How does a small helical protein grip a surface where nonpolar side chains lie among charges, hydroxyls and exposed backbone? It has to cover the greasy parts while giving new partners to the polar groups it takes away from water. The surface here belongs to a MarR family DNA-binding transcriptional regulator from Actinomycetes, and the binder is a 68-residue minibinder.

Target sequence: MDDRRAATGEVAPLSPEEETAWRALGRAVVVIPRVLDADLMQSEGLSLTEYTVLMNLSEAPERSLRMSELANYVAISVSGLTRVVERLERTGLVERVRSTADGRGQLARLTPAGMKCLKRAWPVHLESVRRHVMDHLQNVDLGAFADALAAIAQAEVGPPVRRRGR

Starting binder: SDEFRRAREAYEELVADMEEHGESEEDLEEARKMMAIILDYLESGLITEDEGVEDIEQYRDYLARGRQ

In silico complex, binder last:
């Protein structure tokens, strides 16, 4: 009970309801990626990070992105992203290409094999998301839920790249 | 740390070599952006210096393997 701190102008402590919500959010942030990853690995031998790379490439123009652009979409270290992309290259799901338009840029591109892999993984991932997340939200206003999470995430559009204003 | 400094210097040497051998301006800018991303992660506390060394070395190796 920290009502005395609030009275002195310091930061108020979380209420019991806020503390409960905060602890639940913290656990979900850790658990959700783990269970989604486990399901993809079990069924397709594909990590959640690999799936995310393939999915973002599939949605990009010409199914191609620079590594700096992928870094915007995948919230892991540069070394982690590099290892994932190299693994996808070794297995033929992604390839390095050079743009011929204004000369040159080394891009990561989704291959036909990568697209096929993604299409096979999609229903597994959808079922996993439904089972582990959506089925637990049936009593929740999804609009309000999405709005709250989006507001939280908007301050950090892509983890560190929002500092590119330099 | 000295290890971080050496890793950064080796990366900058790779970029200078890329420029000397006529790599495109877009590839040079991309290499500089990736270093900037690693430095921003370090400054913001998202990674340690040891993790920064790993990031630099892994991406340098990735670039070296992709050169023509």
């Amino acid at each position: 009970m920290d009502d005395r701190r609030a009275a002195t102008g310091e930061v108020a402590p979380l209420s019991p309801e806020e503390e409960t919500a905060w602890r639940a959010l913290g656990r979900a942030v850790v658990v959700i990626p783990r269970v989604l990853d486990a399901d993809l690995m079990q069924s397709e031998g594909l990590s959640l990070t690999e799936y995310t790379v393939l999915m973002n490439l599939s949605e990009a123009p010409e199914r191609s992105l620079r590594m700096s652009e992928l870094a915007n979409y995948v919230a892991i270290s540069v070394s982690g992203l590099t290892r994932v992309v190299e693994r996808l290259e070794r297995t033929g799901l992604v390839e390095r290409v050079r743009s011929t338009a204004d000369g040159r840029g080394q891009l990561a591109r989704l291959t036909p094999a990568g697209m096929k892999c993604l299409k096979r993984a999609w229903p597994v991932h959808l079922e996993s998301v439904r089972r582990h997340v959506m089925d637990h939200l049936q009593n929740v206003d999804l609009g309000a839920f999405a709005d709250a999470l989006a507001a939280i995430a908007q301050a950090e559009v892509g983890p560190p790249v929002r500092r590119r204003g330099r | 740390s000295d290890e971080f400094r050496r890793a950064r210097e080796a990366y900058e040497e790779l970029v200078a070599d890329m420029e000397e051998h006529g790599e495109s301006e877009e590839d040079l800018e991309e290499a500089r952006k990736m270093m900037a991303i690693i430095l921003d992660y370090l400054e913001s506390g998202l990674i340690t210096e040891d993790e920064g060394v790993e990031d630099i070395e892994q991406y340098r190796d990735y670039l070296a393997r992709g050169r023509q």

All structures are computed models, and the binding outcomes are predictions drawn from them, not measurements. Every edit is made in the binder, and each variant is compared with its parent, the best design so far.

What do p.Glu26Lys, p.Asp55Leu and p.Arg65Leu together do to the strength of the complex?

Prediction: They weaken it greatly. In the parent, binder Glu26 lies near the like charge of target Asp102, binder Asp55 hydrogen-bonds to target Ser79, and binder Arg65 forms a salt bridge with target Glu86. The variant has no reliable pose. Leucine side chains can make neither polar link, but no single edit can be blamed.

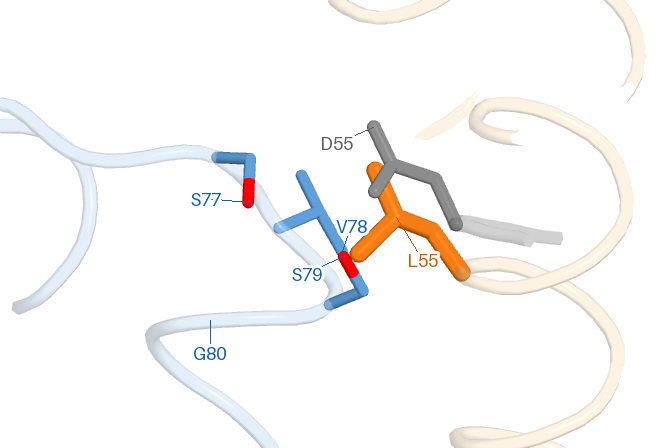
The p.Asp55Leu edit, overlaid on the parent's pose near target Val78 and Ser79, with the old side chain gray, the new one orange and target residues blue. In every panel, a dashed line is a polar contact in that particular model; some don't hold up in repeat predictions, and the text doesn't count them.

What verdict would you give p.Leu46Trp for binding the target?

Prediction: Unfavourable; binding goes down. Binder Leu46 sits in a loop with no lasting target contact, and the tryptophan variant cannot be placed with confidence. The contacts do not explain the loss.

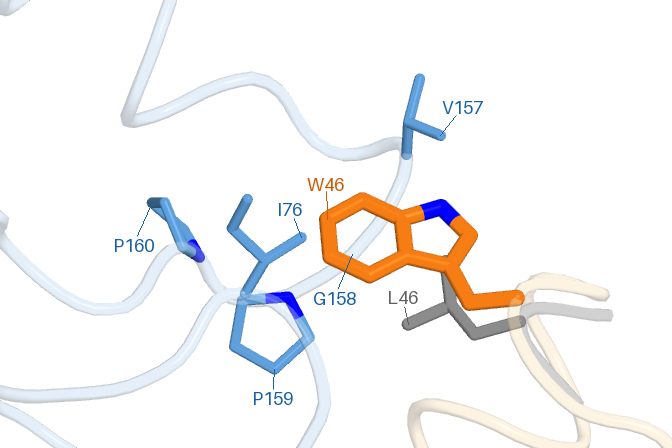
The p.Leu46Trp edit with target Ile76, Val157 and Pro159.

If we swap in p.Asp40Glu, does the binder hold onto the target any differently?

Prediction: Yes, its hold weakens. Asp40, on binder helix 2, has no steady partner on the target, yet lengthening it leaves the pose uncertain. The cause is unclear.

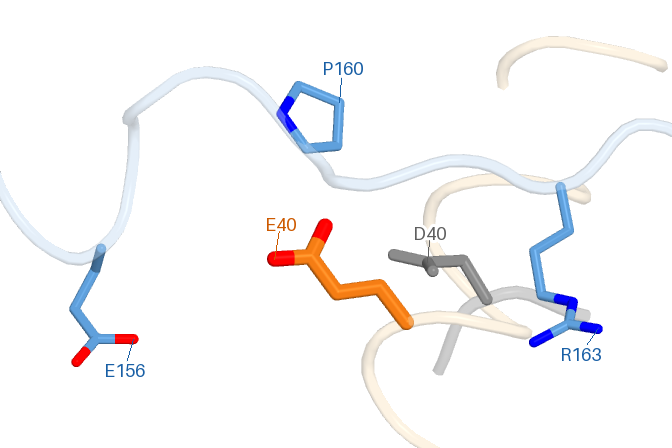
The p.Asp40Glu edit with target Glu156, Pro160 and Arg163.

Assuming the p.Glu30Gln variant were built, would it beat the parent at binding?

Prediction: Probably not; it would fall far short. Glu30, on binder helix 2, rests against target Arg66 and hydrogen-bonds to target Ser68 and the backbone of Met67 and Ser68. Glutamine is similar in size but yields no dependable pose, suggesting that the negative charge matters.

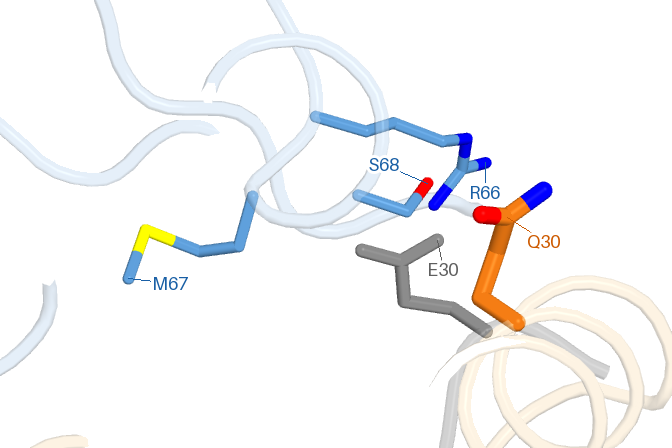
The p.Glu30Gln edit, overlaid on the parent's pose, with target Arg66, Met67 and Ser68.

What does p.Glu26Gln do to the strength of the complex?

Prediction: Nothing notable, so the parent stays. Glutamine removes a like charge near target Asp102 and only grazes that residue and Arg66. The pose shifts, bringing binder Glu30 and Leu63 against target Gln106 but putting binder Asp27 near Asp102. One repulsion may simply replace another.

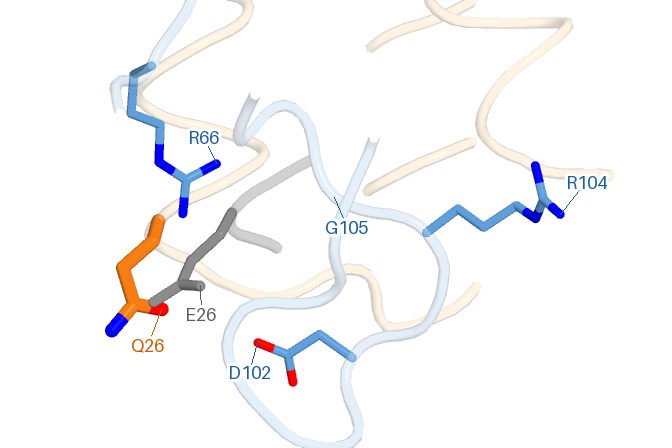
The p.Glu26Gln edit with target Arg66, Asp102 and Arg104.

What verdict would you give p.Glu30Arg?

Prediction: Unfavourable; binding drops sharply. No convincing pose remains. Arginine puts a positive charge beside target Arg66 and cannot accept hydrogen bonds as glutamate does. As with glutamine, the likely problem is the missing carboxylate.

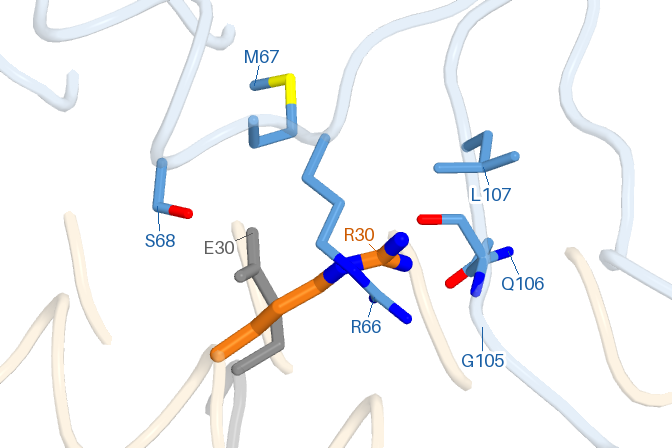
The p.Glu30Arg edit, overlaid on the parent's pose, with target Arg66, Ser68 and Gln106.

If we swap in p.Tyr62Trp, does the binder hold on any differently?

Prediction: Yes, it holds on better, and this variant becomes the parent. From binder helix 3, either ring lies against target Met67, Thr82, Val85, Glu86 and Arg96 and hydrogen-bonds to Glu89. Since the partners are unchanged, the larger indole may simply fill this partly nonpolar patch more fully.

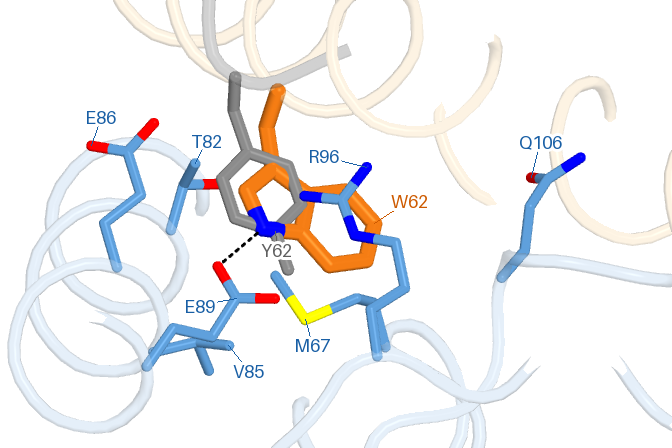
The p.Tyr62Trp edit with target Met67, Thr82, Val85, Glu89 and Arg96.

Assuming a variant with p.Ile37Leu, p.Asp40Ala and p.Tyr41Arg were built, would it beat the parent?

Prediction: Most likely, yes, and all three helix 2 edits carry forward. Binder residue 37 moves from target Ser68 to Ala71, while residue 40 still lacks a steady contact. Where binder Tyr41 leans on target Pro159, Arg41 hydrogen-bonds to the backbone of target Ala71 and Ile76, a natural role for a long donor.

The pose also shifts: binder Glu30 gains a salt bridge with target Arg66, and binder Trp62 loses its bond to target Glu89. The gain cannot be assigned to one edit.

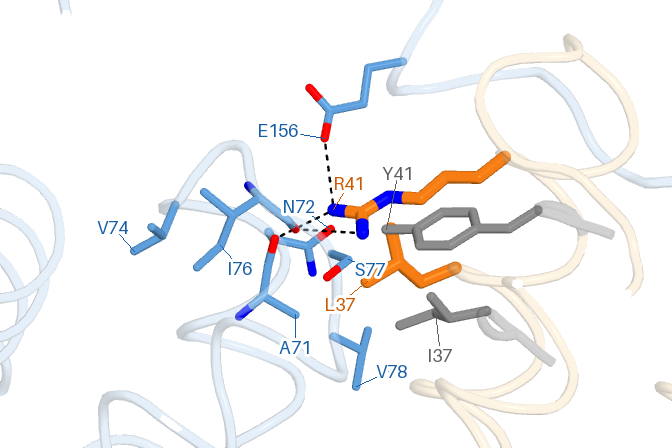
The p.Tyr41Arg and p.Ile37Leu edits with target Ala71, Asn72 and Ile76.

What does p.Asp55Thr do to the strength of the complex?

Prediction: It weakens it severely. Asp55, on binder helix 3, hydrogen-bonds to the backbone of target Val78 and Ser79 and to the Ser79 hydroxyl. With threonine, the model settles on no clear pose. A neutral, branched side chain probably cannot reproduce the carboxylate's network.

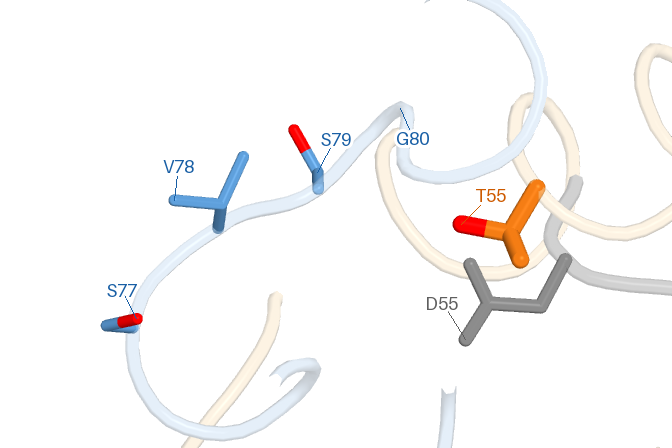
The p.Asp55Thr edit with target Ser77, Val78, Ser79 and Gly80.

What verdict would you give p.Tyr59Val?

Prediction: Unfavourable; binding falls steeply. Tyr59, on binder helix 3, sits against target Met67, and the valine variant has no trustworthy pose. Valine is nonpolar but may be too short to reach the methionine.

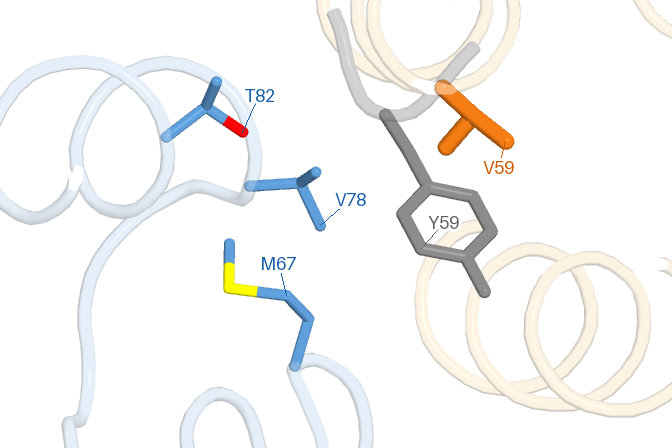
The p.Tyr59Val edit with target Met67, Val78 and Thr82.

If we swap in p.Asp55Glu, does the binder hold on any differently?

Prediction: Yes, its grip loosens. Glutamate touches target Ser79 but loses aspartate's hydrogen bonds. Some contacts appear elsewhere, while others vanish, including the salt bridge from binder Glu30 to target Arg66. With the charge preserved, the result suggests that length also matters here.

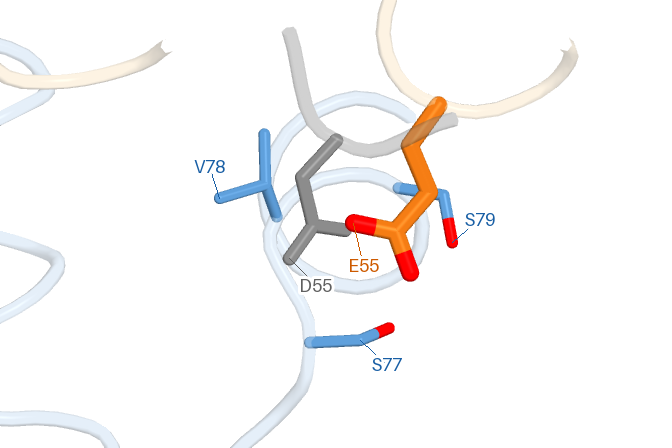
The p.Asp55Glu edit with target Ser77, Val78 and Ser79.

Assuming the p.Asp27Glu variant were built, would it beat the parent?

Prediction: Most likely, yes, and it becomes the parent. Asp27, on binder helix 2, pairs with target Arg98 and bonds to the backbone of target Gly105. Glutamate instead lies against Gly105 and hydrogen-bonds to the backbone of target Gln106. Its extra reach may suit this stretch better.

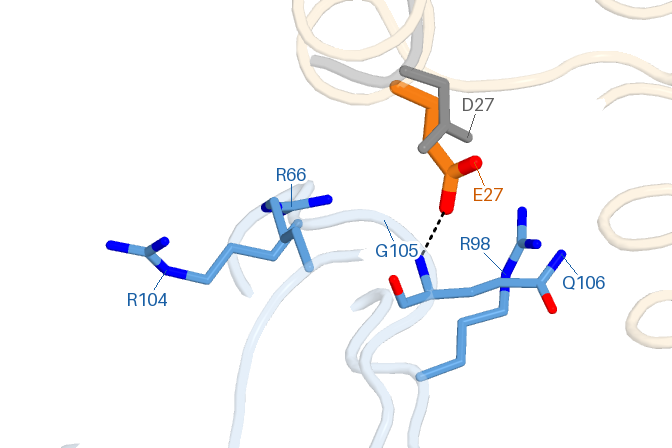
The p.Asp27Glu edit with target Arg66, Arg98, Gly105 and Gln106.

What does p.Lys33Gln do to the strength of the complex?

Prediction: It weakens it. Either side chain only brushes target Ser68 from binder helix 2, so direct contacts explain little. Neighbouring binder Met34 loses its packing against target Ala71, which may contribute.

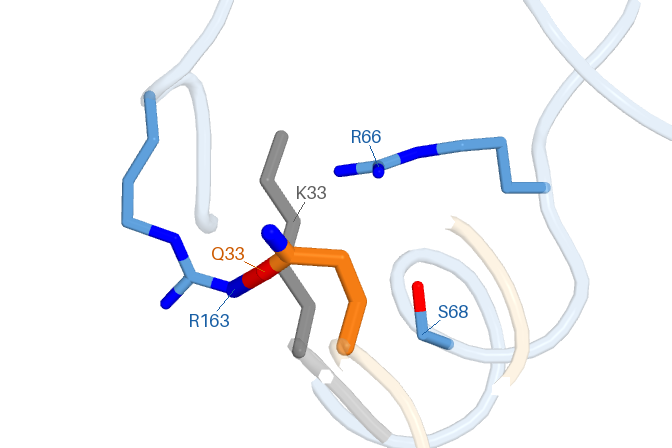
The p.Lys33Gln edit with target Arg66, Ser68 and Arg163.

What verdict would you give p.Glu26Gln, p.Arg41Phe and p.Trp62Glu together?

Prediction: Unfavourable; binding goes far down, and the pose is unresolved. Binder Glu26 only skims the target, and its edit is neutral alone in an earlier parent, so suspicion falls on the others. Phenylalanine cannot supply arginine's bonds to the target backbone, and glutamate replaces a broad ring with a like charge near target Glu86. Their effects cannot be separated.

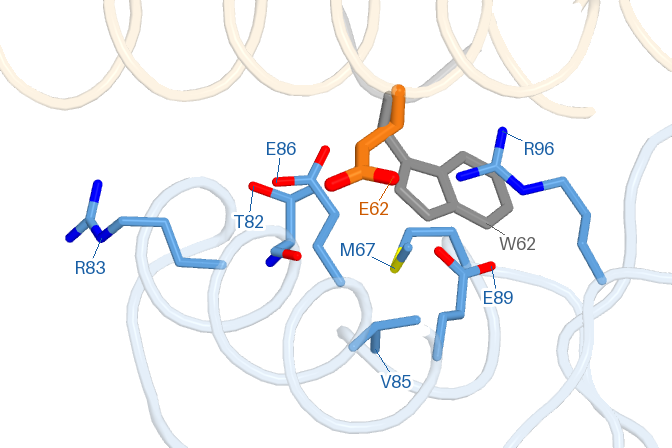
The p.Trp62Glu edit, overlaid on the parent's pose, with target Met67, Val85, Glu86 and Glu89.

If we swap in p.Gln58Ala, does the binder hold on any differently?

Prediction: Yes, it holds on better, and the edit is kept. Both residues touch target Ser79, and binder Glu54 loses its salt bridge with target Arg83, so the contacts offer no clear reason. Alanine may steady binder helix 3 or ease crowding.

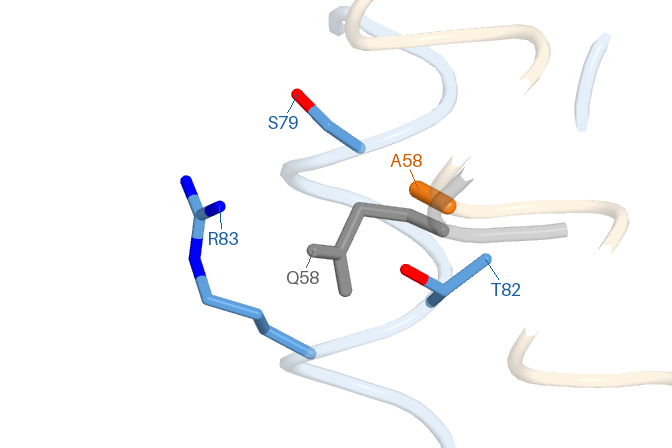
The p.Gln58Ala edit with target Ser79, Thr82 and Arg83.

Assuming the p.Glu54Ala variant were built, would it beat the parent?

Prediction: Probably not; they would be about even, and the parent stays. Binder Glu54 rests on target Ser79, while alanine keeps a link to that serine through a backbone hydrogen bond. With its salt bridge already gone, the glutamate seems to add little.

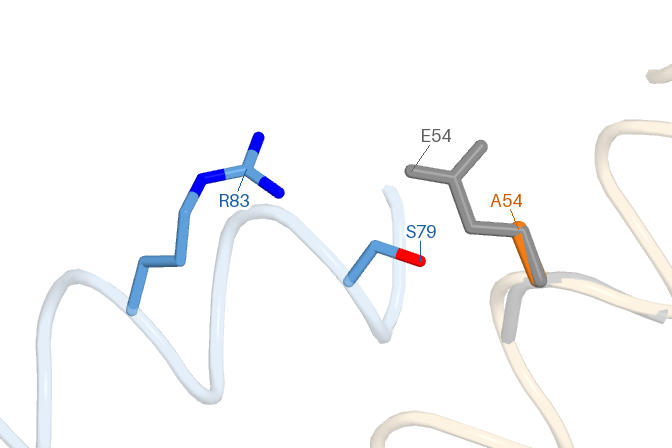
The p.Glu54Ala edit with target Ser79 and Arg83.

What does p.Glu30Asp do to the strength of the complex?

Prediction: Nothing notable, and the edit is not kept. Aspartate loses the hydrogen bond to target Ser68 but retains the packing and salt bridge with target Arg66. Set beside glutamine and arginine, it suggests that charge matters more than length here.

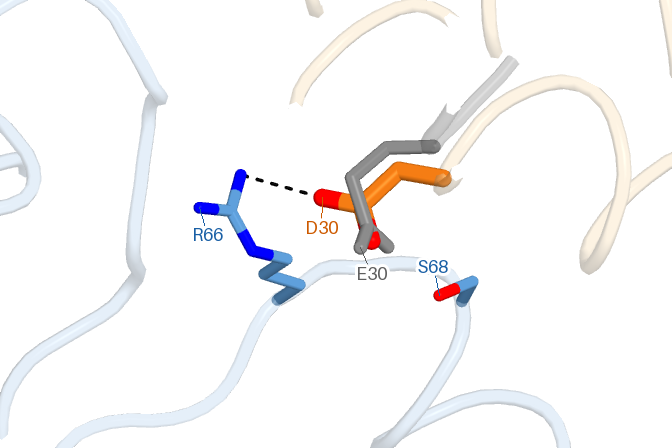
The p.Glu30Asp edit with target Arg66 and Ser68.

The best design overall carries p.Asp27Glu, p.Ile37Leu, p.Asp40Ala, p.Tyr41Arg, p.Gln58Ala and p.Tyr62Trp. It is predicted to bind far better than the starting binder, and its interface is modelled with confidence.

Final binder: SDEFRRAREAYEELVADMEEHGESEEELEEARKMMALILARLESGLITEDEGVEDIEAYRDWLARGRQ

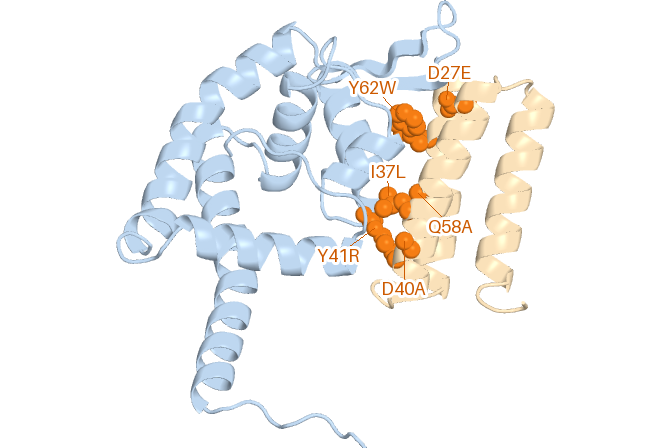
The whole final complex, with the target pale blue, the binder pale orange and the side chains that differ from the start as orange spheres.

Against this target, the predictions favor aromatic packing flanked by well-placed acids. On binder helix 3, that means tryptophan at 62 over target Met67 and Thr82, tyrosine at 59 against Met67, a small alanine at 58, and specifically aspartate at 55 for the backbone of target Val78 and Ser79. On helix 2, it means either acid at 30 to meet target Arg66, and glutamate at 27 to reach the backbone of target Gln106. Binder Leu37, Ala40 and Arg41 are favored as a set, with leucine packing on target Ala71 and arginine bonding to nearby backbone.

Binder positions 26 and 54 appear more forgiving. The predictions argue against removing the negative charge at 30, lengthening or neutralising Asp55, or shrinking Tyr59. They also caution against Gln33, Glu40 and Trp46 in the binder, since even positions with little target contact can carry a cost.